# Refining a minibinder against a STAS domain

The target is a STAS domain-containing protein from Streptomycetaceae.

Target sequence: MTAPAPVTGGLIHSVTRDPQARTTVVRLHGELDVLTASELIPSLLGLAGEGDHELVLDLSAVGFCDSSGANAFLQVNRRLAAGTRLLLRGVSRQPAKVLRLLGLHRTVPCEFAPPARP

Starting binder sequence: NEDEKRIEKYVKAHLEHYRRNYGEDLSEEEKRKQARAILYQAVSYGARRGISKKDVKKAVKKVAKMIEKDLGIPVSDAFDEAEEYIEELYGDDN

Predicted structure:
Amino acid sequence: MTAPAPVTGGLIHSVTRDPQARTTVVRLHGELDVLTASELIPSLLGLAGEGDHELVLDLSAVGFCDSSGANAFLQVNRRLAAGTRLLLRGVSRQPAKVLRLLGLHRTVPCEFAPPARP
Amino acid sequence: NEDEKRIEKYVKAHLEHYRRNYGEDLSEEEKRKQARAILYQAVSYGARRGISKKDVKKAVKKVAKMIEKDLGIPVSDAFDEAEEYIEELYGDDN
Repeated sequence: MTAPAPVTGGLIHSVTRDPQARTTVVRLHGELDVLTASELIPSLLGLAGEGDHELVLDLSAVGFCDSSGANAFLQVNRRLAAGTRLLLRGVSRQPAKVLRLLGLHRTVPCEFAPPARP
Repeated sequence: NEDEKRIEKYVKAHLEHYRRNYGEDLSEEEKRKQARAILYQAVSYGARRGISKKDVKKAVKKVAKMIEKDLGIPVSDAFDEAEEYIEELYGDDN
């Protein structure tokens, strides 16, 4: 049973936990920009289980991410417990370009989305 | 006019956030990376809001000068990249 999603500007769509895999998947949606991204850091850190091996951020419904959003991911990555890794999944075209420009993809594992359909 | 101001406001908010989080001690290399990212993001921001190619180009020229003054570095390379990106996104249909 999933916990109710926190109401923090609507960026967090859902949280799915798999205790046997020690994985928490957080689906995000909307736009991660300078006005919305700062609140995301404490929310994501609060959602990661202390025994988790992975915190997965599903960005497939995120159409815009700027350097403030990328910074939020970097800060989460730095502050997660030593045994927990951060993985970004479903990173679409625009967010992917920003992450590459800033070099974040070299620090945080990223799985990029397939090209957008016509 | 008003669409240009939307992009300008976005960039101003970004520069203020940048100063708060990093202060004034970043290297020129890091500042150049930020200038490239901010201009790319400004173009993307405008395109997602349906702002015309003409207005995005005007706004990008203005915000490039704003970024240059704020960061204290030349931004001509980042500006050129942003103009190429405008052509990529809008092409000839705008």

Every structure and every verdict on binding below is a computed prediction, not a measurement.

## 1. Y45K

Y45, on the binder's second helix, rests against target loop residue F64. With lysine in its place, the modelled interaction gets stronger, and this mutant becomes the best design so far.

K45 keeps the F64 contact and adds salt bridges to target E31 and D33, while binder H14 gains contact with target S67. Lysine probably suits the site because its hydrocarbon stem can lie against a ring while its charged tip reaches nearby carboxylates.

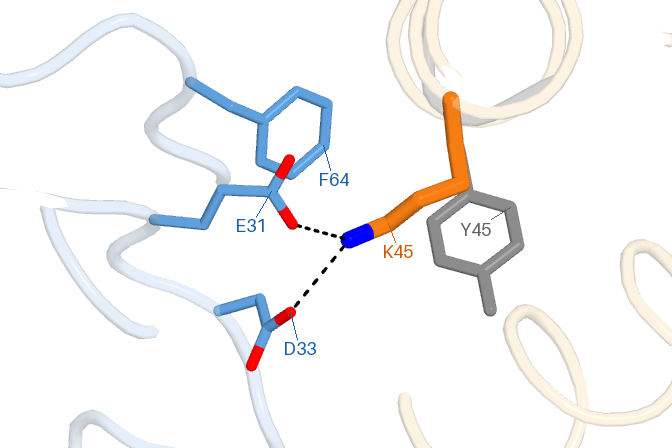
Y45K beside target E31, D33 and F64, with the old side chain in gray, the new one in orange and target residues in blue. Only one of the repeated predictions is pictured each time, with dashes for its possible hydrogen bonds; the discussion ignores those that don't recur across predictions.

## 2. Q41M

Binder Q41, on the second helix, touches target D66 and V98 and hydrogen-bonds to both the side chain and backbone of S67. Swapping it for methionine weakens the modelled interaction, so Q41 stays.

The mutant cannot be placed reliably on the target. One plausible explanation is that methionine takes up as much room as glutamine without supplying its hydrogen bonds.

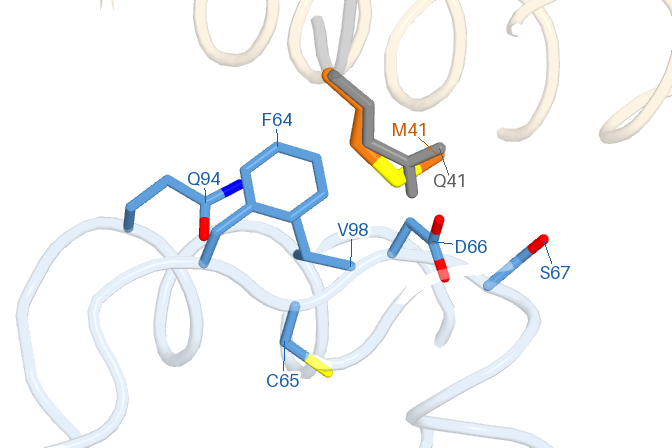
Q41M near target D66, S67 and V98.

## 3. H14L and H17W

These swaps replace histidines on the binder's first helix: H14 contacts target D66 and S67, and H17 contacts V34. The modelled interaction strengthens, and both are carried forward.

L14 retains contact with D66, while W17 stretches across target V34, S67, S68 and N71. Binder Y10 also meets target F64. Tryptophan's broad ring may cover this surface more fully, although its effect cannot be separated from the leucine's.

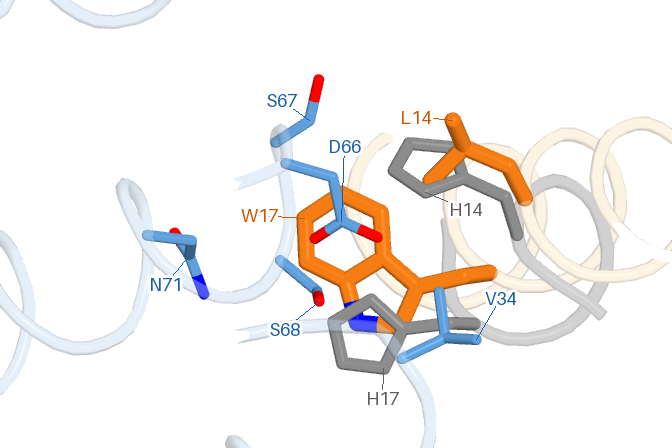
H14L and H17W with target V34, D66, S67, S68 and N71.

## 4. Y18N and Q41R

Binder Y18, on the first helix, lies against target S67 and hydrogen-bonds to it. Q41 also bonds to S67 and touches D66 and V98. This mutant has a far weaker modelled interaction and is discarded.

Its position on the target is too uncertain to read contacts from. Asparagine may fall short of S67, and arginine may crowd the space around position 41, but either swap could be responsible.

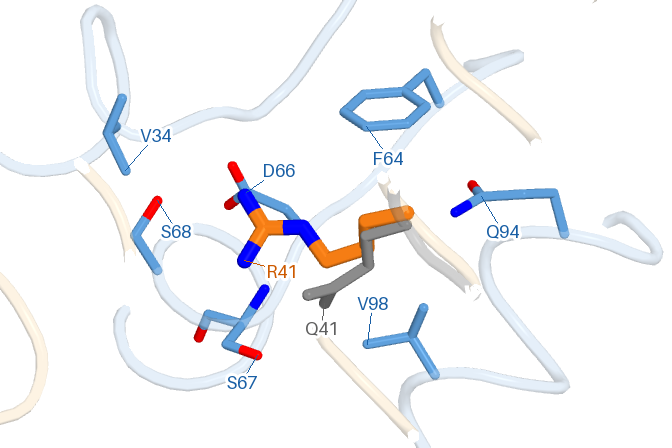
Q41R, laid onto the earlier design's pose, near target D66, S67 and V98.

## 5. K45M

Binder K45 pairs with target E31 and D33 and leans on F64. Methionine here makes the modelled interaction weaker, and the lysine is kept.

M45 still touches F64, but the salt bridges disappear, as does the contact between binder R36 and target L101. Since tyrosine and methionine both reach F64 and both trail lysine, the positive charge is the likely advantage.

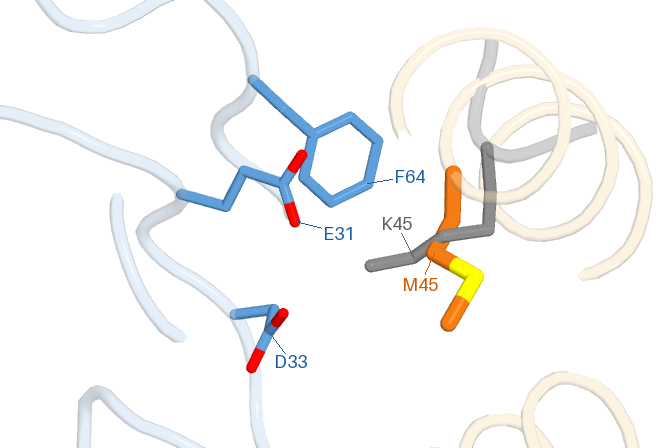
K45M beside target E31, D33 and F64.

## 6. Q34H

Binder Q34, on the second helix, has no consistent contact with the target. The histidine mutant shows a stronger modelled interaction and becomes the best design so far.

H34 only grazes target L102, but its binder neighbour K33 now lies against L101 and L102. The benefit may be indirect, through a better fit of this stretch of helix against the target's leucines.

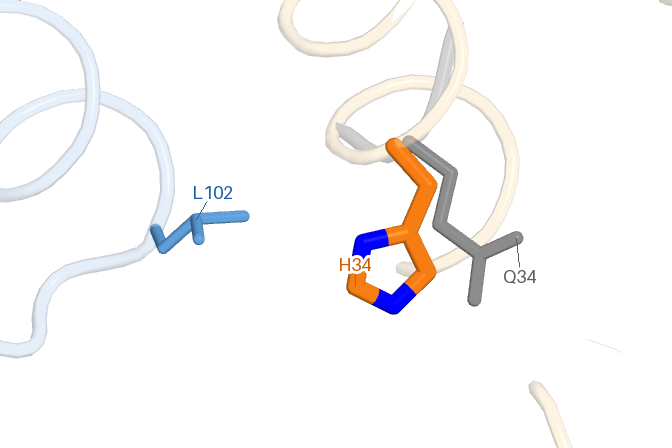
Q34H near target L102.

## 7. R36E and R48T

Both arginines lie on the binder's second helix. R36 contacts target L101, while R48 lies along E31, G63 and F64, forming a salt bridge to E31 and a hydrogen bond to the G63 backbone. The modelled interaction weakens, and neither swap is retained.

E36 still reaches L101, whereas T48 merely brushes E31 and F64. Binder K33 loses contact with the target's leucines. The cost could come from the charge reversal at 36, the shortening at 48, or both.

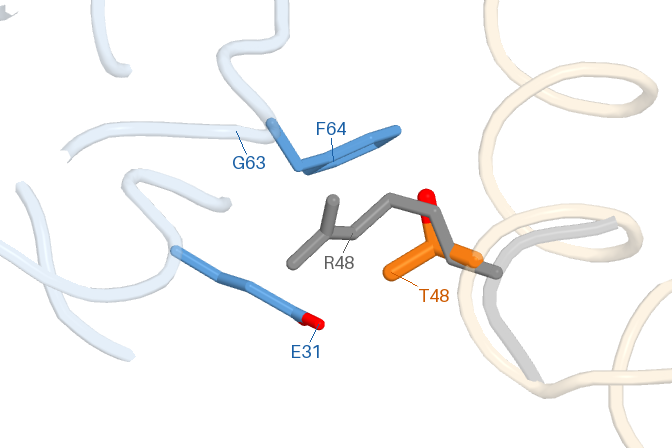
R48T beside target E31, G63 and F64.

## 8. Y10V and R36T

Binder Y10, on the first helix, covers target V34, F64 and D66 and hydrogen-bonds to D66; R36 touches L101. Together these swaps make the modelled interaction much weaker, so the best design so far stands.

Neither new residue maintains contact with the target. Binder K33 also leaves L101 and L102, though L14 settles against D66. Valine and threonine are probably too short to span these gaps, but their separate costs are unknown.

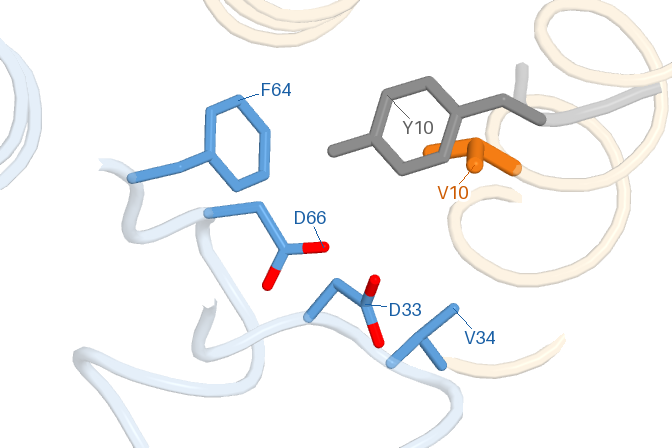
Y10V near target V34, F64 and D66.

## 9. A13F, L14S and R48K

On the binder's first helix, A13 lightly touches target V34, and L14 skims V34, D66 and S67. R48 engages E31, G63 and F64. The modelled interaction gets far weaker, and all three swaps are dropped.

F13 reaches target V34 and L35, but S14 has no lasting contact and K48 keeps only F64. Binder Y10 loses F64, and K33 loses L101 and L102. Enlarging one residue while shrinking its neighbour may disturb the first helix's fit, though no swap is isolated here.

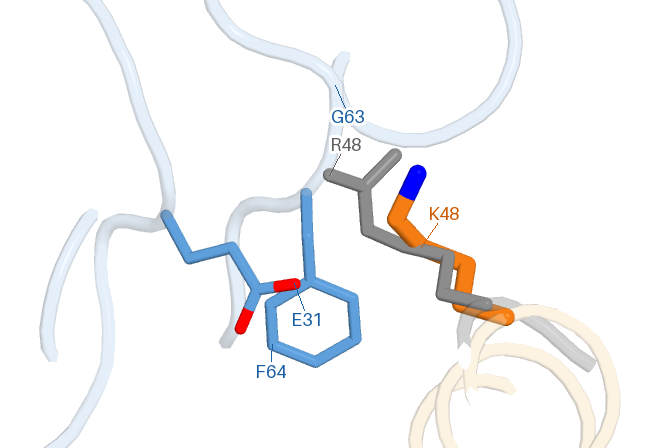
R48K beside target E31, G63 and F64.

## 10. K33I

Binder K33, on the second helix, lies against target L101 and L102. Isoleucine strengthens the modelled interaction, giving a new best design so far.

The contacts do not explain the gain: I33 touches the leucines only lightly, and binder Y40 loses L101. An uncharged side chain may simply be easier to accommodate beside this hydrophobic patch.

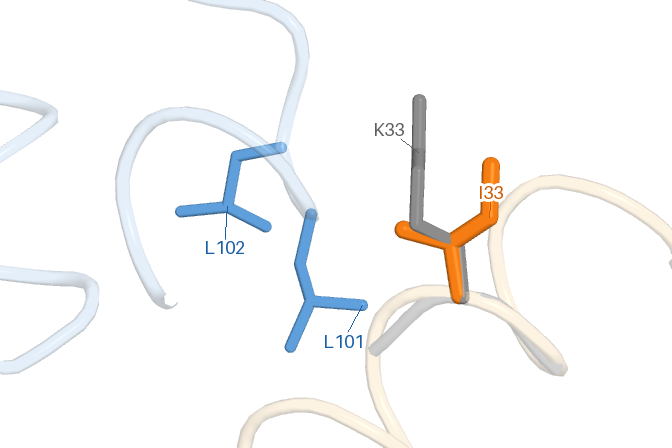
K33I beside target L101 and L102.

## 11. R48K

This swap now appears alone, replacing the binder arginine that contacts target E31, G63 and F64. The modelled interaction is essentially unchanged, and R48 remains.

K48 preserves only the hydrogen bond to the G63 backbone. Arginine's other contacts therefore seem dispensable, which suggests that the large loss in mutant 9 involved A13F, L14S or the combination of swaps.

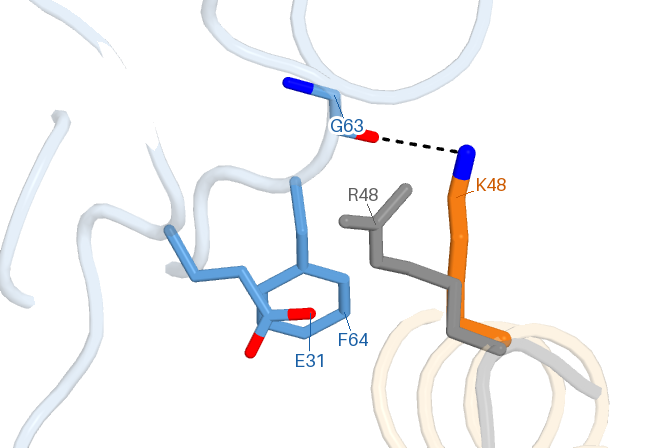
R48K with target E31, G63 and F64.

## 12. A13V

Binder A13 makes glancing contact with target V34. With valine, the modelled interaction holds about steady, so alanine stays.

V13 sits more fully against V34. The added hydrophobic contact may be too small to matter, or may be offset by valine's lower preference for helices.

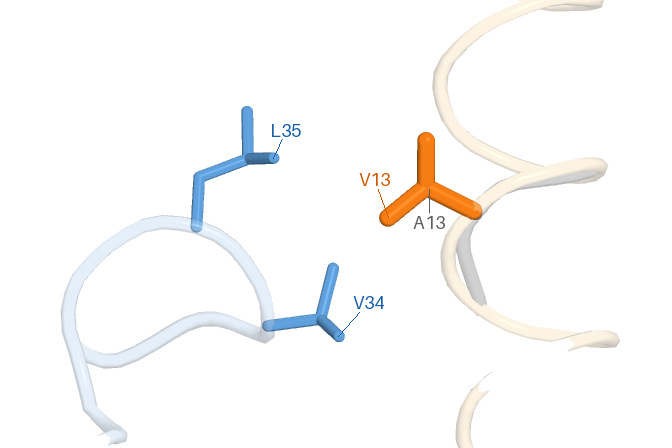
A13V near target V34 and L35.

## 13. Q41A, S44T and Y85E

Binder Q41 hydrogen-bonds to target S67 and touches D66 and V98, and nearby S44 contacts F64 and Q94. Y85, on the fourth helix, makes no regular contact with the target. The modelled interaction grows stronger, and all three swaps join the best design so far.

A41 only brushes target F64, D66 and Q94. T44 lies against Q94 and hydrogen-bonds to it, while E85 forms salt bridges with R93 and K97. Binder L14 and R36 regain target D66 and L101, respectively.

No single swap can be credited, but glutamine's hydrogen bonds are evidently not essential in this setting. Position 41 may tolerate a small residue more readily than a long one that fits poorly.

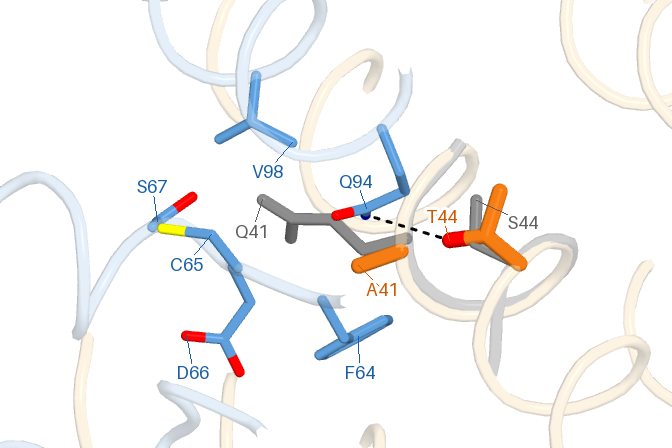
Q41A and S44T among target F64, D66, S67, Q94 and V98.

## 14. A37F

Binder A37, on the second helix, lightly touches target S67, L101 and L102. Phenylalanine leaves the modelled interaction far weaker and is not kept.

F37 contacts target D66, S67 and V98, but binder I33 loses L102 and R36 loses L101. The ring probably acts as a wedge, making contacts of its own while pushing its neighbours off the hydrophobic patch.

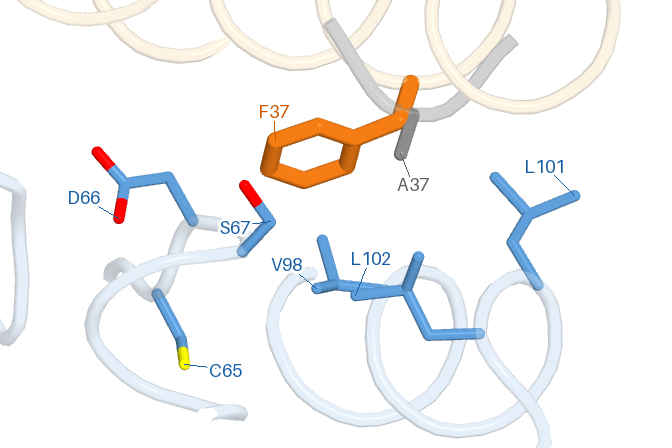
A37F among target D66, S67, V98, L101 and L102.

## 15. R48A

This swap removes most of the binder side chain that lies along target E31, G63 and F64. Little changes in the modelled interaction, and the arginine is retained.

A48 only grazes E31, and binder E85 loses its salt bridge to target K97. Despite its extensive contacts, R48 appears to contribute little, perhaps because binder K45 and R49 already pair with E31. This makes R36E the likelier cause of the loss in mutant 7, though it is never tested alone.

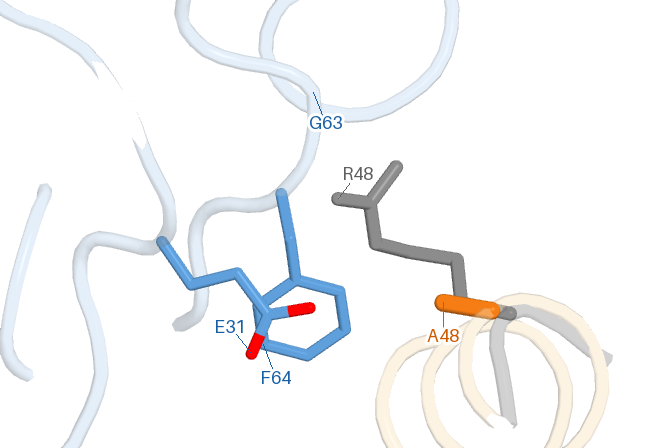
R48A beside target E31, G63 and F64.

## 16. E85N and L89F

On the binder's fourth helix, E85 forms salt bridges with target R93 and K97, and L89 just reaches R93. The modelled interaction stays about the same, and neither swap is adopted.

N85 hydrogen-bonds to K97, F89 has no persistent contact, and binder E88 comes to rest against R93. These contacts may compensate for the lost salt bridges, or the bridges may have been worth little.

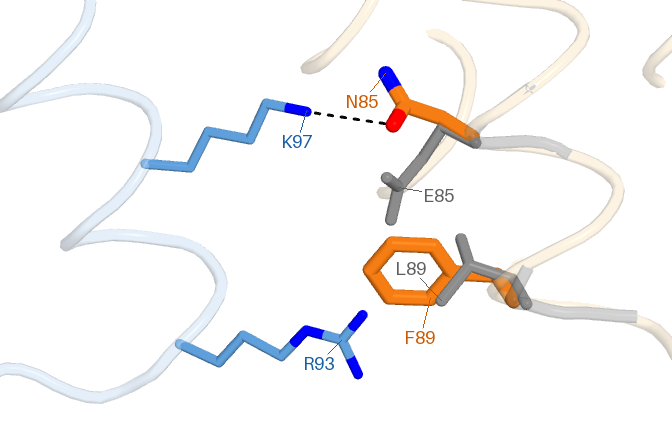
E85N and L89F near target R93 and K97.

## 17. I33L, K45E and R49K

On the binder's second helix, I33 contacts target L102, K45 pairs with E31 and D33 while touching F64, and R49 pairs with E31. The modelled interaction gets weaker, so the swaps are set aside.

L33 skims L101 and L102, E45 keeps only F64, and K49 no longer holds the target. Binder R48 loses G63, although H34 and A37 gain contact with target L102. Repulsion between E45 and the target's acidic loop is a plausible cause, consistent with the other swaps at 45, but it is not isolated here.

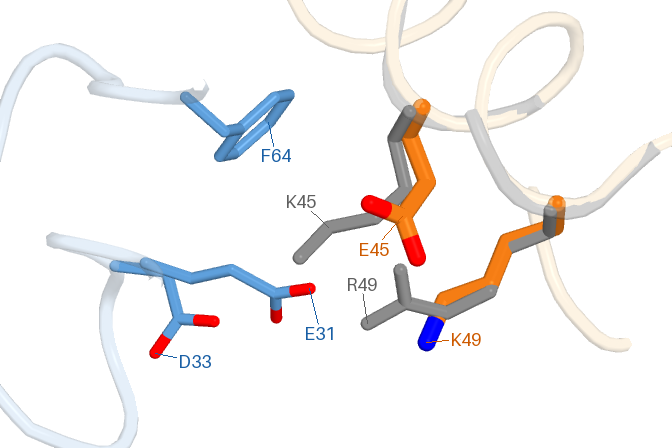
K45E and R49K beside target E31, D33 and F64.

## The final design

The best design overall is mutant 13, which carries H14L, H17W, K33I, Q34H, Q41A, S44T, Y45K and Y85E. Its modelled interaction is far stronger than the starting binder's, and its interface is predicted with confidence.

Final binder sequence: NEDEKRIEKYVKALLEWYRRNYGEDLSEEEKRIHARAILYAAVTKGARRGISKKDVKKAVKKVAKMIEKDLGIPVSDAFDEAEEEIEELYGDDN

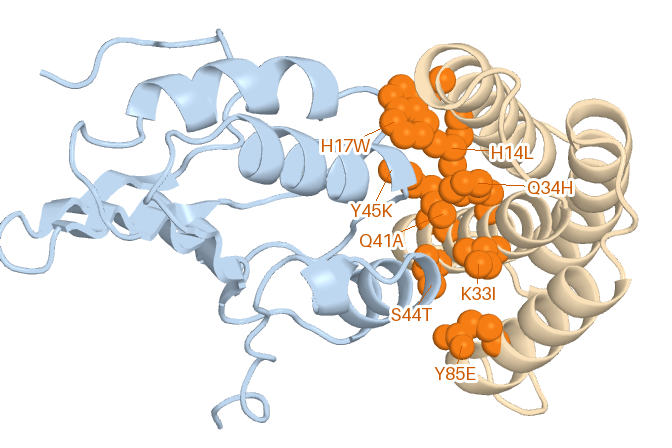
The final complex, with the target in pale blue, the binder in pale orange and side chains that differ from the start as orange spheres.

## What this target wants from a binder

The predictions favor lysine at binder position 45, where it can touch target F64 and pair with E31 and D33; R49 also pairs with E31. On the first helix, they favor aromatic Y10, W17 and Y18, with L14, covering target V34, F64, D66 and the helix beginning at S67. Evidence for those residues comes from combined swaps.

Near target L101 and L102, the predictions favor isoleucine at binder position 33, histidine at 34, a small residue at 37 and, less certainly, arginine at 36. Binder Y40 lies across target Q94, K97 and V98 but is untested. A41, T44 and E85 are favored as a group, while position 48 tolerates lysine or alanine, and position 85 seems not to require a charge.

The changes to avoid, on these predictions, are a bulky ring at binder position 37, methionine at 41 and loss of the positive charge at 45. Arginine at 41 and shorter side chains at 10, 14, 18 or 36 also warrant caution, though each appears only alongside other swaps.